# Building a nanobody against the ATP synthase epsilon chain

One glutamate stands out at this site: it is the only acidic residue on a surface made mostly of nonpolar side chains, with a few arginines around the edge. The site belongs to the epsilon chain of ATP synthase from Bdellovibrionota, part of the rotary enzyme that makes ATP. The binder is a nanobody, and both chains are numbered sequentially from their first residue.

Target sequence: MASAFKLNLFTPKGVVIKDLECNDITIPTVRGEINILPEHTHILTELSTGILTAKTPMGTRHFSVTAGLCRVLKDTVTILSFTSERAEDIDLERAKSAKAKAHDRLSGKETLTDVDLIKFRRKMERAELRLRLANLK

Starting nanobody: QVQLQESGGGLVQAGGSLRLSCAASGSTVRNKLVGWYRQAPGKQREFVAISVGPNIEYAGSVKGRFTISRDNAKNTVYLQMNSLEPEDTAVYYCNVVTDDLQYWGQGTQVTVSA

In silico complex, binder last:
């Protein structure tokens, strides 16, 4: 029987998943995508925005993550992320609409302030991430 | 919009203590991801401490010596640094993440002399 470890994923708003039994986890980090297997060592690294993939006995699960931290210690992987969503919770049509709206704001003729530009680029990035996540259902 | 102001840095002898403060405006620190990073001359920025709700993580090199905390009423994040060593010499930056944007202060210099 293959060794397993547990995934915990927390955000400031609460628990996204706790004690999820996994055989394999792929994590987006600032040093690139890393793959965590049962024979892992202690790792502490910053997250990059992207998709965390967890292979479990019941199937593959996908989660978005953003700014935060990944810690691997013994048989536990802990993810602290500002934002995280489960693939099954994404409303695909709302994500498409949000992307289109952000695109229209960024490509319009009106001059945006620096604050508005950053705001709508982040909205675009968030919508794109949700679309990628939804397509993995 | 969000502005962060660090303070509390300075020169201290090895074994001493400092408390860094990071006053935030334009956003509350309540229910946010907050952290401290540092950068020594000629080196990459490195993680020091992060707090997400009740979950706190430290870099191995500072665990047991440094404590991150926040005071929601004062909208301020703290880093208590004890048992300082010359290797802790760096500019320390406060980090707050809100709306998936990272905000940084200008930094406060910490210098630890032997």
């Amino acid at each position: 029987m293959a060794s397993a470890f547990k995934l915990n994923l927390f955000t400031p708003k609460g628990v996204v998943i706790k004690d999820l039994e996994c055989n394999d986890i792929t994590i987006p980090t600032v040093r690139g995508e890393i793959n965590i297997l049962p024979e892992h060592t202690h790792i502490l690294t910053e997250l990059s925005t992207g998709i965390l993939t967890a292979k479990t006995p019941m199937g593959t699960r996908h989660f978005s993550v953003t700014a935060g931290l990944c810690r691997v210690l013994k048989d536990t992987v802990t993810i602290l992320s500002f934002t995280s969503e489960r693939a099954e919770d994404i409303d695909l049509e709302r994500a498409k609409s949000a992307k289109a709206k952000a695109h229209d704001r960024l490509s319009g003729k009106e001059t945006l302030t620096d604050v508005d530009l950053i705001k709508f680029r982040r909205k675009m990035e968030r919508a794109e991430l949700r679309l990628r996540l939804a397509n993995l259902k | 919009q969000v502005q962060l102001q660090e303070s509390g840095g300075g020169l201290v002898q090895a074994g001493g203590s400092l408390r860094l403060s990071c006053a935030a405006s334009g956003s509350t620190v309540r229910n946010k991801l907050v952290g401290w990073y540092r950068q020594a001359p000629g080196k990459q920025r490195e993680f020091v401490a992060i707090s997400v709700g009740p979950n706190i993580e430290y870099a191995g090199s500072v665990k047991g010596r440094f404590t991150i905390s926040r005071d929601n009423a004062k909208n301020t994040v703290y880093l208590q640094m004890n048992s300082l060593e010359p290797e802790d010499t760096a500019v320390y930056y406060c980090n707050v993440v809100t709306d998936d944007l990272q905000y940084w202060g200008q930094g406060t210099q910490v210098t630890v002399s032997a």

That glutamate is target E46, on a strand near L44, G68, L69 and R71. Loop residues P12, A67 and F82 lie around the strands, and R122 comes from a helix. In the starting model, binder R45 formed a salt bridge with E46, and Y37 hydrogen-bonded to it. Binder E57 paired with target R71, while L33, F47, I50 and V52 covered nonpolar surface.

None of this was measured: the structures, and every gain, loss or null result described below, are computational estimates. Each trial was compared with the best design so far, called the reference.

## 1. Trial 1: K32M

K32M, in CDR1, was expected to make almost no difference, so the starting design stayed the reference. K32 had rested against target F82. M32 made only slight contact with F82 and P12. The side chain lost its charge and the prediction hardly moved, which suggests that the lysine's charge mattered little here.

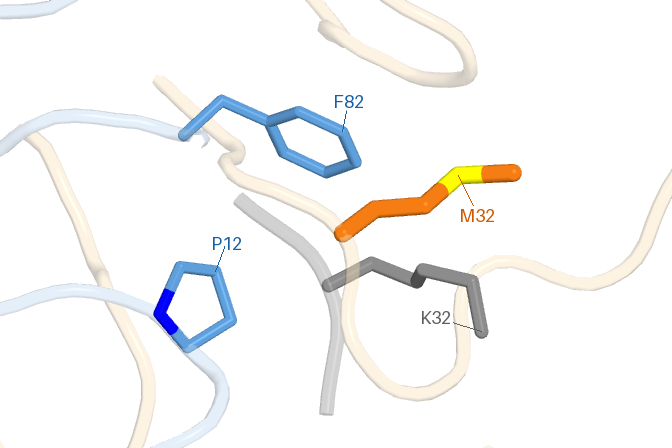
K32M in close-up, with the old side chain in gray, the new one in orange and target residues P12 and F82 in blue. Here and below, any dashes link polar atoms that lie close in one sampled model; the text goes by what most predictions agree on, which may be fewer bonds.

## 2. Trial 2: Q102N

Q102N, in CDR3, was expected to help greatly, and it became the new reference. Q102 had touched only target A67. N102 lay against E46, G68 and L69, and its side chain hydrogen-bonded to the backbone of G68.

The whole binder also shifted. L33 exchanged F82 for L80, and Y37 took up contacts with L44 and L69 that F47 gave up. Asparagine carries the same amide as glutamine on a shorter side chain, and that shorter length may suit this spot better.

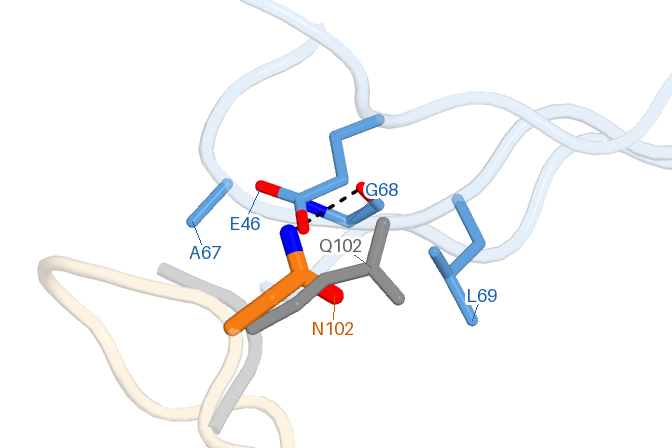
Q102N in close-up, with the old binder laid onto the new pose and target residues E46, A67, G68 and L69 drawn.

## 3. Trial 3: N95D

N95D, also in CDR3, was predicted to hurt badly, and the reference did not change. N95 had only grazed target L69, and the model gave no reliable placement for D95. So slight a contact cannot explain so large a loss. Because the two side chains are nearly the same size, the added negative charge is the likeliest cause.

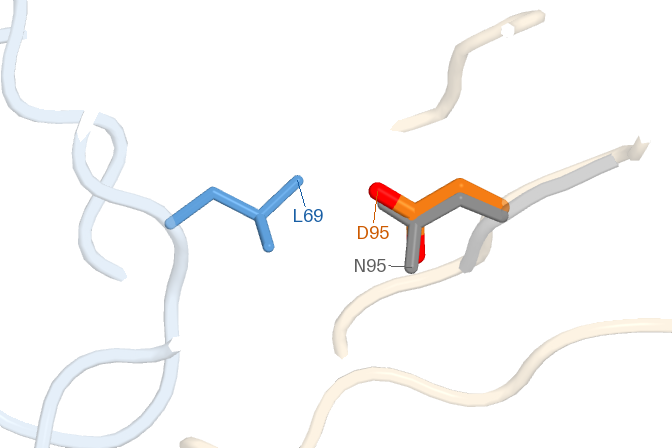
N95D in close-up, with the variant laid onto the earlier design's pose and target residue L69 drawn.

## 4. Trial 4: D99G

For D99G the prediction was a plain loss, and the Q102N design remained the reference. In that design, D99 in CDR3 lay against target F82 and formed a salt bridge with R122. Glycine has no side chain to do either, and G99 kept only faint contact with A67 and F82. Losing both interactions probably accounts for the drop.

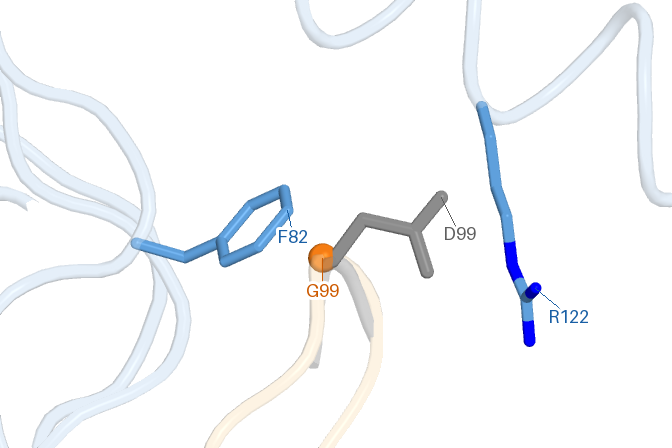
D99G in close-up, with target residues F82 and R122 drawn.

## 5. Trial 5: E57M/D99E

This pair was expected to hurt, and it was not carried forward. In CDR2, E57 had a salt bridge with target R71, whereas M57 only brushed L80. In CDR3, E99 still touched F82 and R122, but the salt bridge D99 had made with R122 was gone. L33 also lost S81, and W104 lost L69.

Methionine cannot pair with an arginine, which may be part of the cost. The trial cannot divide the loss between the two mutations.

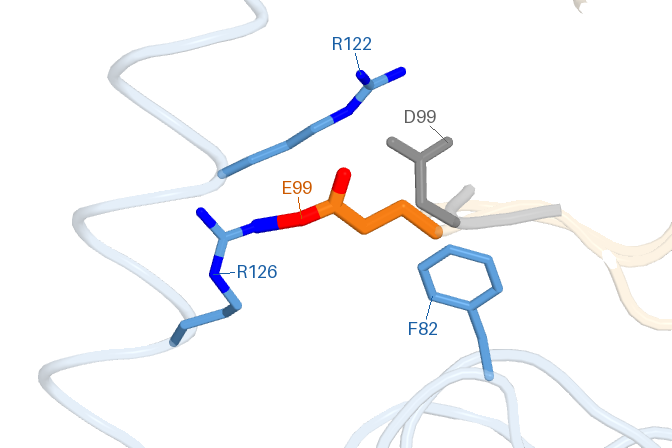
D99E in close-up, with target residues F82, R122 and R126 drawn.

## 6. Trial 6: D99I

D99I alone was also expected to hurt, so the reference held. I99 kept the contact with target F82 but lost the salt bridge with R122. A nonpolar side chain can cover the phenylalanine but cannot answer the arginine's charge, a plausible reason for the decline.

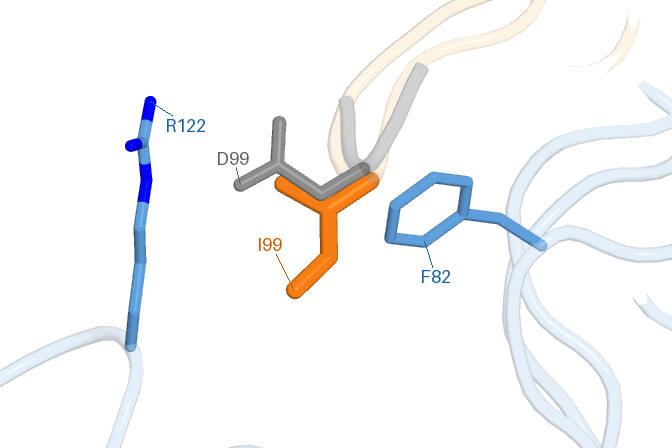
D99I in close-up, with target residues F82 and R122 drawn.

## 7. Trial 7: V52K

V52K, in CDR2, was predicted to do serious harm, and the reference was kept. V52 had sat against target F10 and T11. K52 could not be placed with any confidence, so its new contacts are unknown. A charged side chain is probably a poor replacement for a small nonpolar one beside F10.

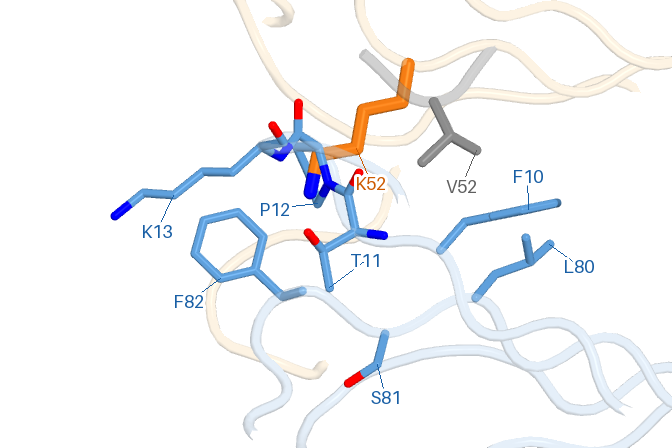
V52K in close-up, with the variant laid onto the earlier design's pose and target residues F10, T11, P12, K13, L80, S81 and F82 drawn.

## 8. Trial 8: K32Y/E57W

Together, K32Y and E57W were expected to hurt a great deal, and the reference stood. Y32 kept the contact with target F82 that K32 had made. W57 moved onto F10 and gave up E57's salt bridge with R71. Elsewhere, N102 lost G68 and W104 lost L69.

The lost charge pair is a reasonable suspect, since tryptophan cannot replace it. Still, neither mutation was tested alone.

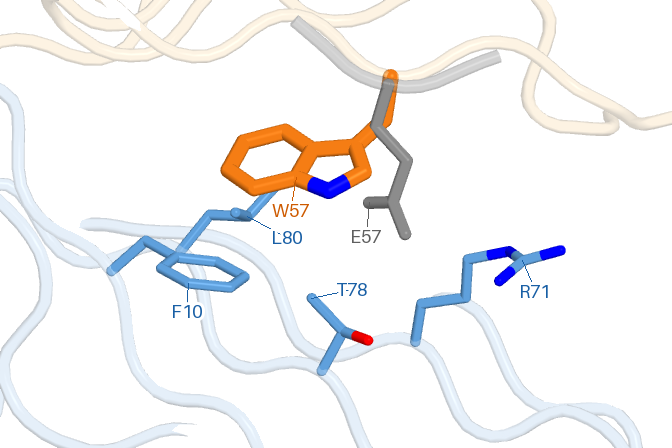
E57W in close-up, with target residues F10, R71, T78 and L80 drawn.

## 9. Trial 9: T98F/D99M

A large loss was predicted for T98F/D99M, and the reference was unchanged. T98 had made only light contact with target A67 and F82, while D99 had held F82 and R122. Neither new side chain could be placed reliably. Methionine has no charge to offer R122, which may have contributed, but the share owed to T98F is unknown.

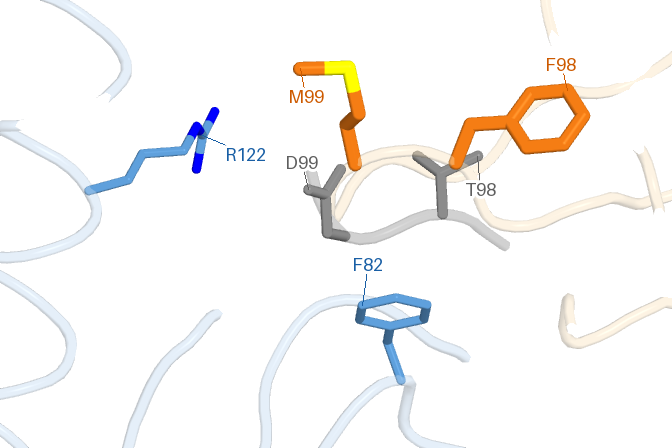
T98F and D99M in close-up, with target residues F82 and R122 drawn.

## 10. Trial 10: N31D/L101E

N31D/L101E was expected to help, and the double mutant became the new reference. The contacts do not show why. D31, in CDR1, grazed target P12 and F82 just as N31 had, and E101, in CDR3, skimmed A67 just as L101 had. L33 even lost its contact with S81. Both mutations add negative charge, but no new charge pair appeared in the model.

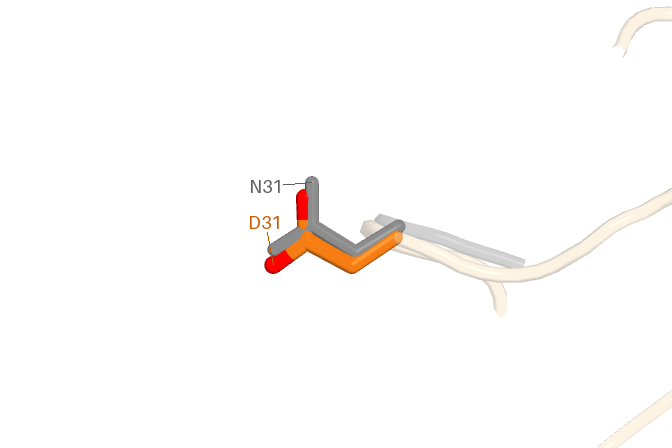
N31D in close-up, where no target residue is close enough to be drawn.

## 11. Trial 11: L33Y/N102R

This pair was expected to hurt severely, so the N31D/L101E design stayed the reference. Y33 left target L80 for A67, G68 and F82. R102 touched E46, A67 and G68 only lightly and lost N102's hydrogen bond to the G68 backbone.

The binder shifted again: Y37 gained a hydrogen bond to E46 but lost L44 and L69, while F47 took up those two leucines and lost R71. Both new side chains are much bulkier than the old ones, which may have forced the move. Which one mattered more cannot be told.

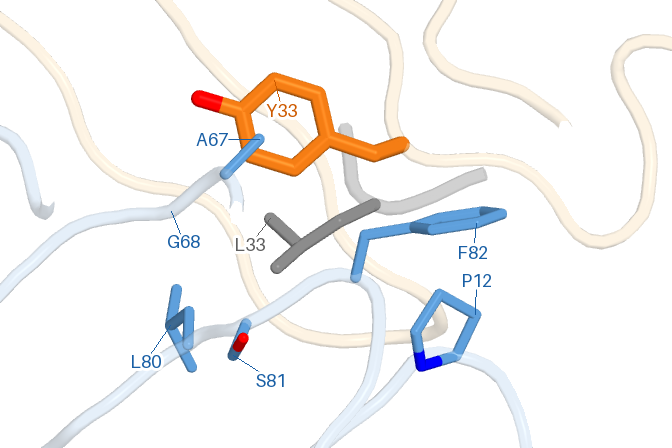
L33Y in close-up, with target residues P12, A67, G68, L80, S81 and F82 drawn.

## 12. Trial 12: D31N

D31N, which undid one half of the trial 10 pair, was expected to be neutral, and the reference kept D31. N31 made the same faint contacts with target P12 and F82, though V52 lost P12. Since D31 could be reversed at no predicted cost, the earlier gain more likely came from L101E.

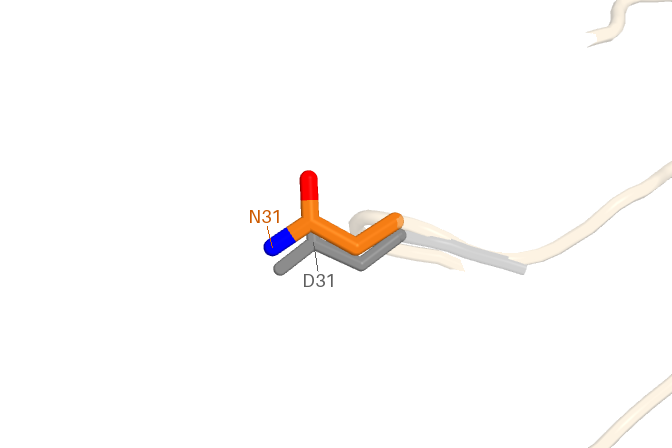
D31N in close-up, where no target residue is close enough to be drawn.

## 13. Trial 13: D100V

D100V, in CDR3, was predicted to leave the design about where it was, and D100 was retained. D100 had both touched target R122 and formed a salt bridge with it. V100 kept the contact without the charge pair, and D99 lost its own salt bridge with R122 as well. L33 gained P12 and S81, while V52 lost P12. The new nonpolar contacts may have offset the lost charge pairing.

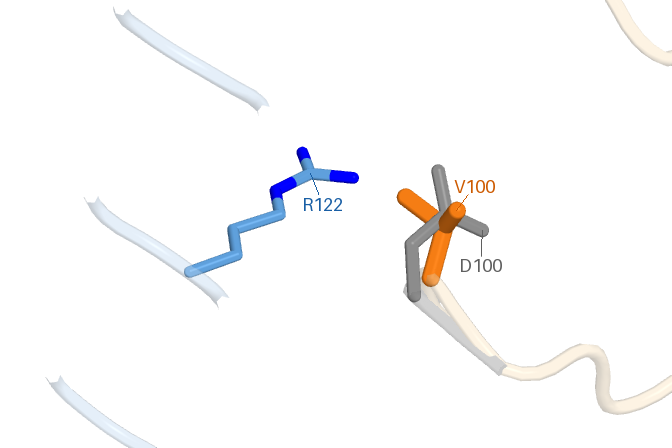
D100V in close-up, with target residue R122 drawn.

## 14. Trial 14: T98E/N102Y

T98E and N102Y together were expected to be strongly harmful, and the reference stayed in place. E98 held no lasting contact with the target. Y102 lay against target E46 and A67, and its side chain hydrogen-bonded to the backbone of L47 and G68, but it lost L69.

The binder shifted too, with L33 trading L80 for S81 and F47 trading R71 for L44 and L69. Tyrosine's bulk may have driven the shift. The hydrogen bonds to the target backbone were evidently not enough to rescue the pair.

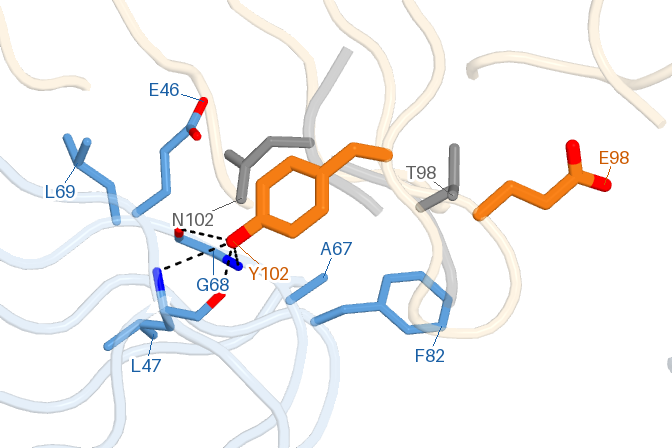
T98E and N102Y in close-up, with target residues E46, L47, A67, G68, L69 and F82 drawn.

## 15. Trial 15: N55L/N102Y

N55L/N102Y also carried a prediction of heavy loss, and nothing was taken forward. N55, in CDR2, had only skimmed target F10 and V15, whereas N102 had been central to the interface. The model placed neither new side chain reliably, so the contacts cannot explain the result or separate the two mutations.

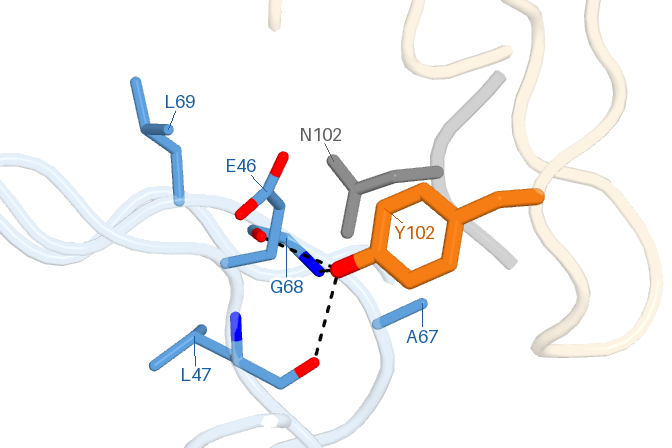
N102Y in close-up, with target residues E46, L47, A67, G68 and L69 drawn.

## 16. Trial 16: G53L/N55A

G53L/N55A, both in CDR2, was expected to hurt, and the reference survived. L53 made slight contact with target P12 and G14, and A55 made none that lasted. L33 gained T11, P12 and S81, but V52 lost T11 and P12. The larger side chain at position 53 may have disturbed its neighbor V52, though the pair leaves this unproven.

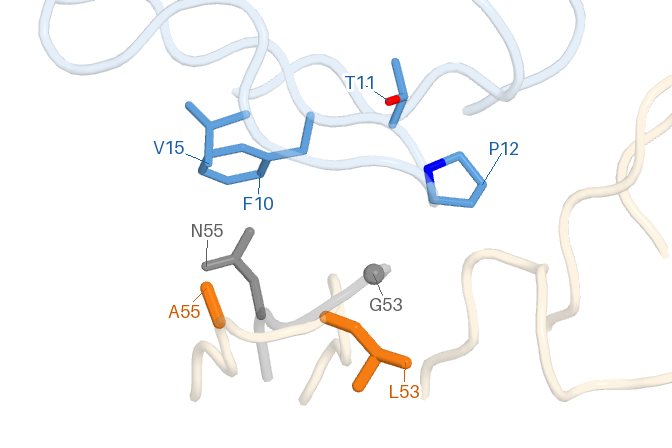
G53L and N55A in close-up, with target residues F10, T11, P12 and V15 drawn.

## 17. Trial 17: E57I/N102Y

With E57I/N102Y, the design was expected to suffer badly, and the reference remained as it was. The mutations put at risk E57's salt bridge with target R71 and N102's contacts with E46, G68 and L69. Neither replacement had a dependable position in the model. Isoleucine cannot pair with R71, a likely but unisolated part of the loss.

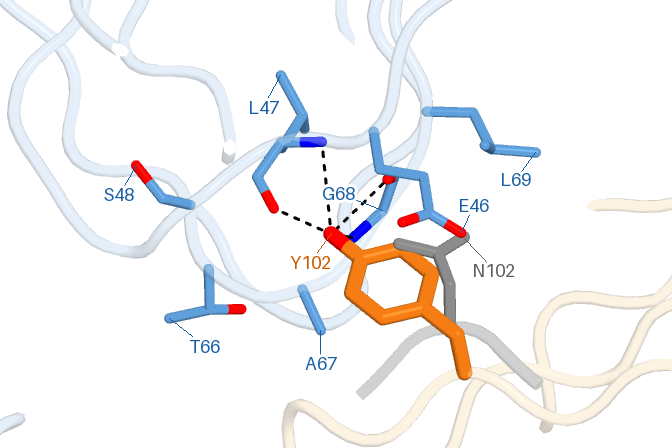
N102Y in close-up, with target residues E46, L47, S48, T66, A67, G68 and L69 drawn.

## 18. Trial 18: N55V/V97I

N55V/V97I was expected to help, and it replaced the reference. V55 settled against target F10, which N55 had only grazed. In CDR3, I97 kept V97's contacts with A67 and G68 and added L69. L33 gained P12, S81 and F82.

There were losses too: V52 gave up P12, and D99 no longer formed a salt bridge with R122. Added nonpolar contact probably outweighed them, but the two mutations were not separated.

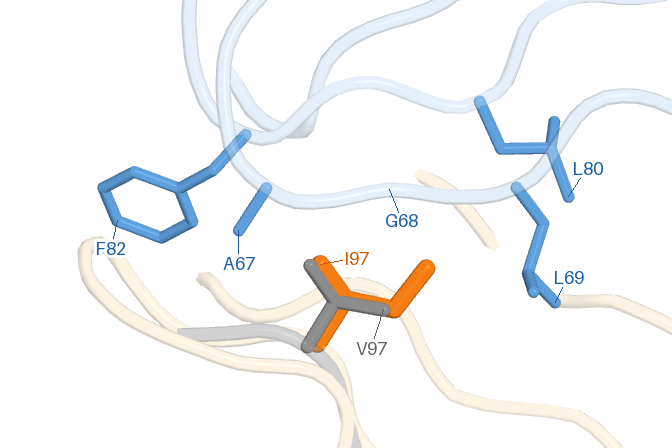
V97I in close-up, with target residues A67, G68, L69, L80 and F82 drawn.

## The best design

The N55V/V97I design finished as the overall best, predicted to be far better than the starting nanobody. It carries N31D, N55V, V97I, L101E and Q102N.

Final nanobody: QVQLQESGGGLVQAGGSLRLSCAASGSTVRDKLVGWYRQAPGKQREFVAISVGPVIEYAGSVKGRFTISRDNAKNTVYLQMNSLEPEDTAVYYCNVITDDENYWGQGTQVTVSA

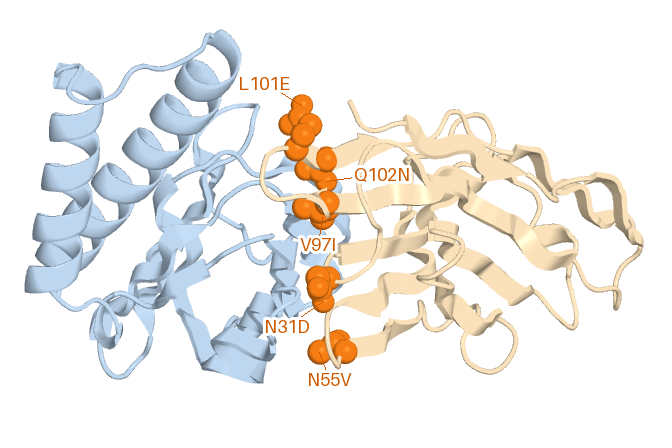
The whole final complex, with the target in pale blue, the binder in pale orange and the side chains that differ from the start as orange spheres.

## What this target wants from a binder

The predictions favor a compact polar side chain at position 102. Asparagine reaches target E46 and L69 and hydrogen-bonds to the G68 backbone. Glutamine was much weaker in a direct comparison. Arginine and tyrosine appeared only in losing pairs, so the case against them is less certain.

Around that point, the predictions favor nonpolar side chains. Valine at 52 suits F10 and T11, and lysine there is best avoided. Leucine at 33 covers P12, L80, S81 and F82. Valine at 55 and isoleucine at 97 add contact with F10 and L69, though their benefit was seen only together.

Charge needs more care. Glutamate at 57 pairs with target R71, and every design that replaced it lost ground, always with a second mutation present. Aspartate is favored at 99, where glycine and isoleucine each hurt alone. Its salt bridge with R122 cannot be the whole reason, because the best design lacks it. At 100, aspartate and valine were predicted to be equivalent. Glutamate at 101 probably helps, for reasons the contacts do not show, while aspartate at 95 should be avoided.

Some positions are forgiving: 32 accepted lysine or methionine, and 31 accepted asparagine or aspartate. Threonine at 98 is the cautious choice, since phenylalanine and glutamate there appeared only in losing pairs.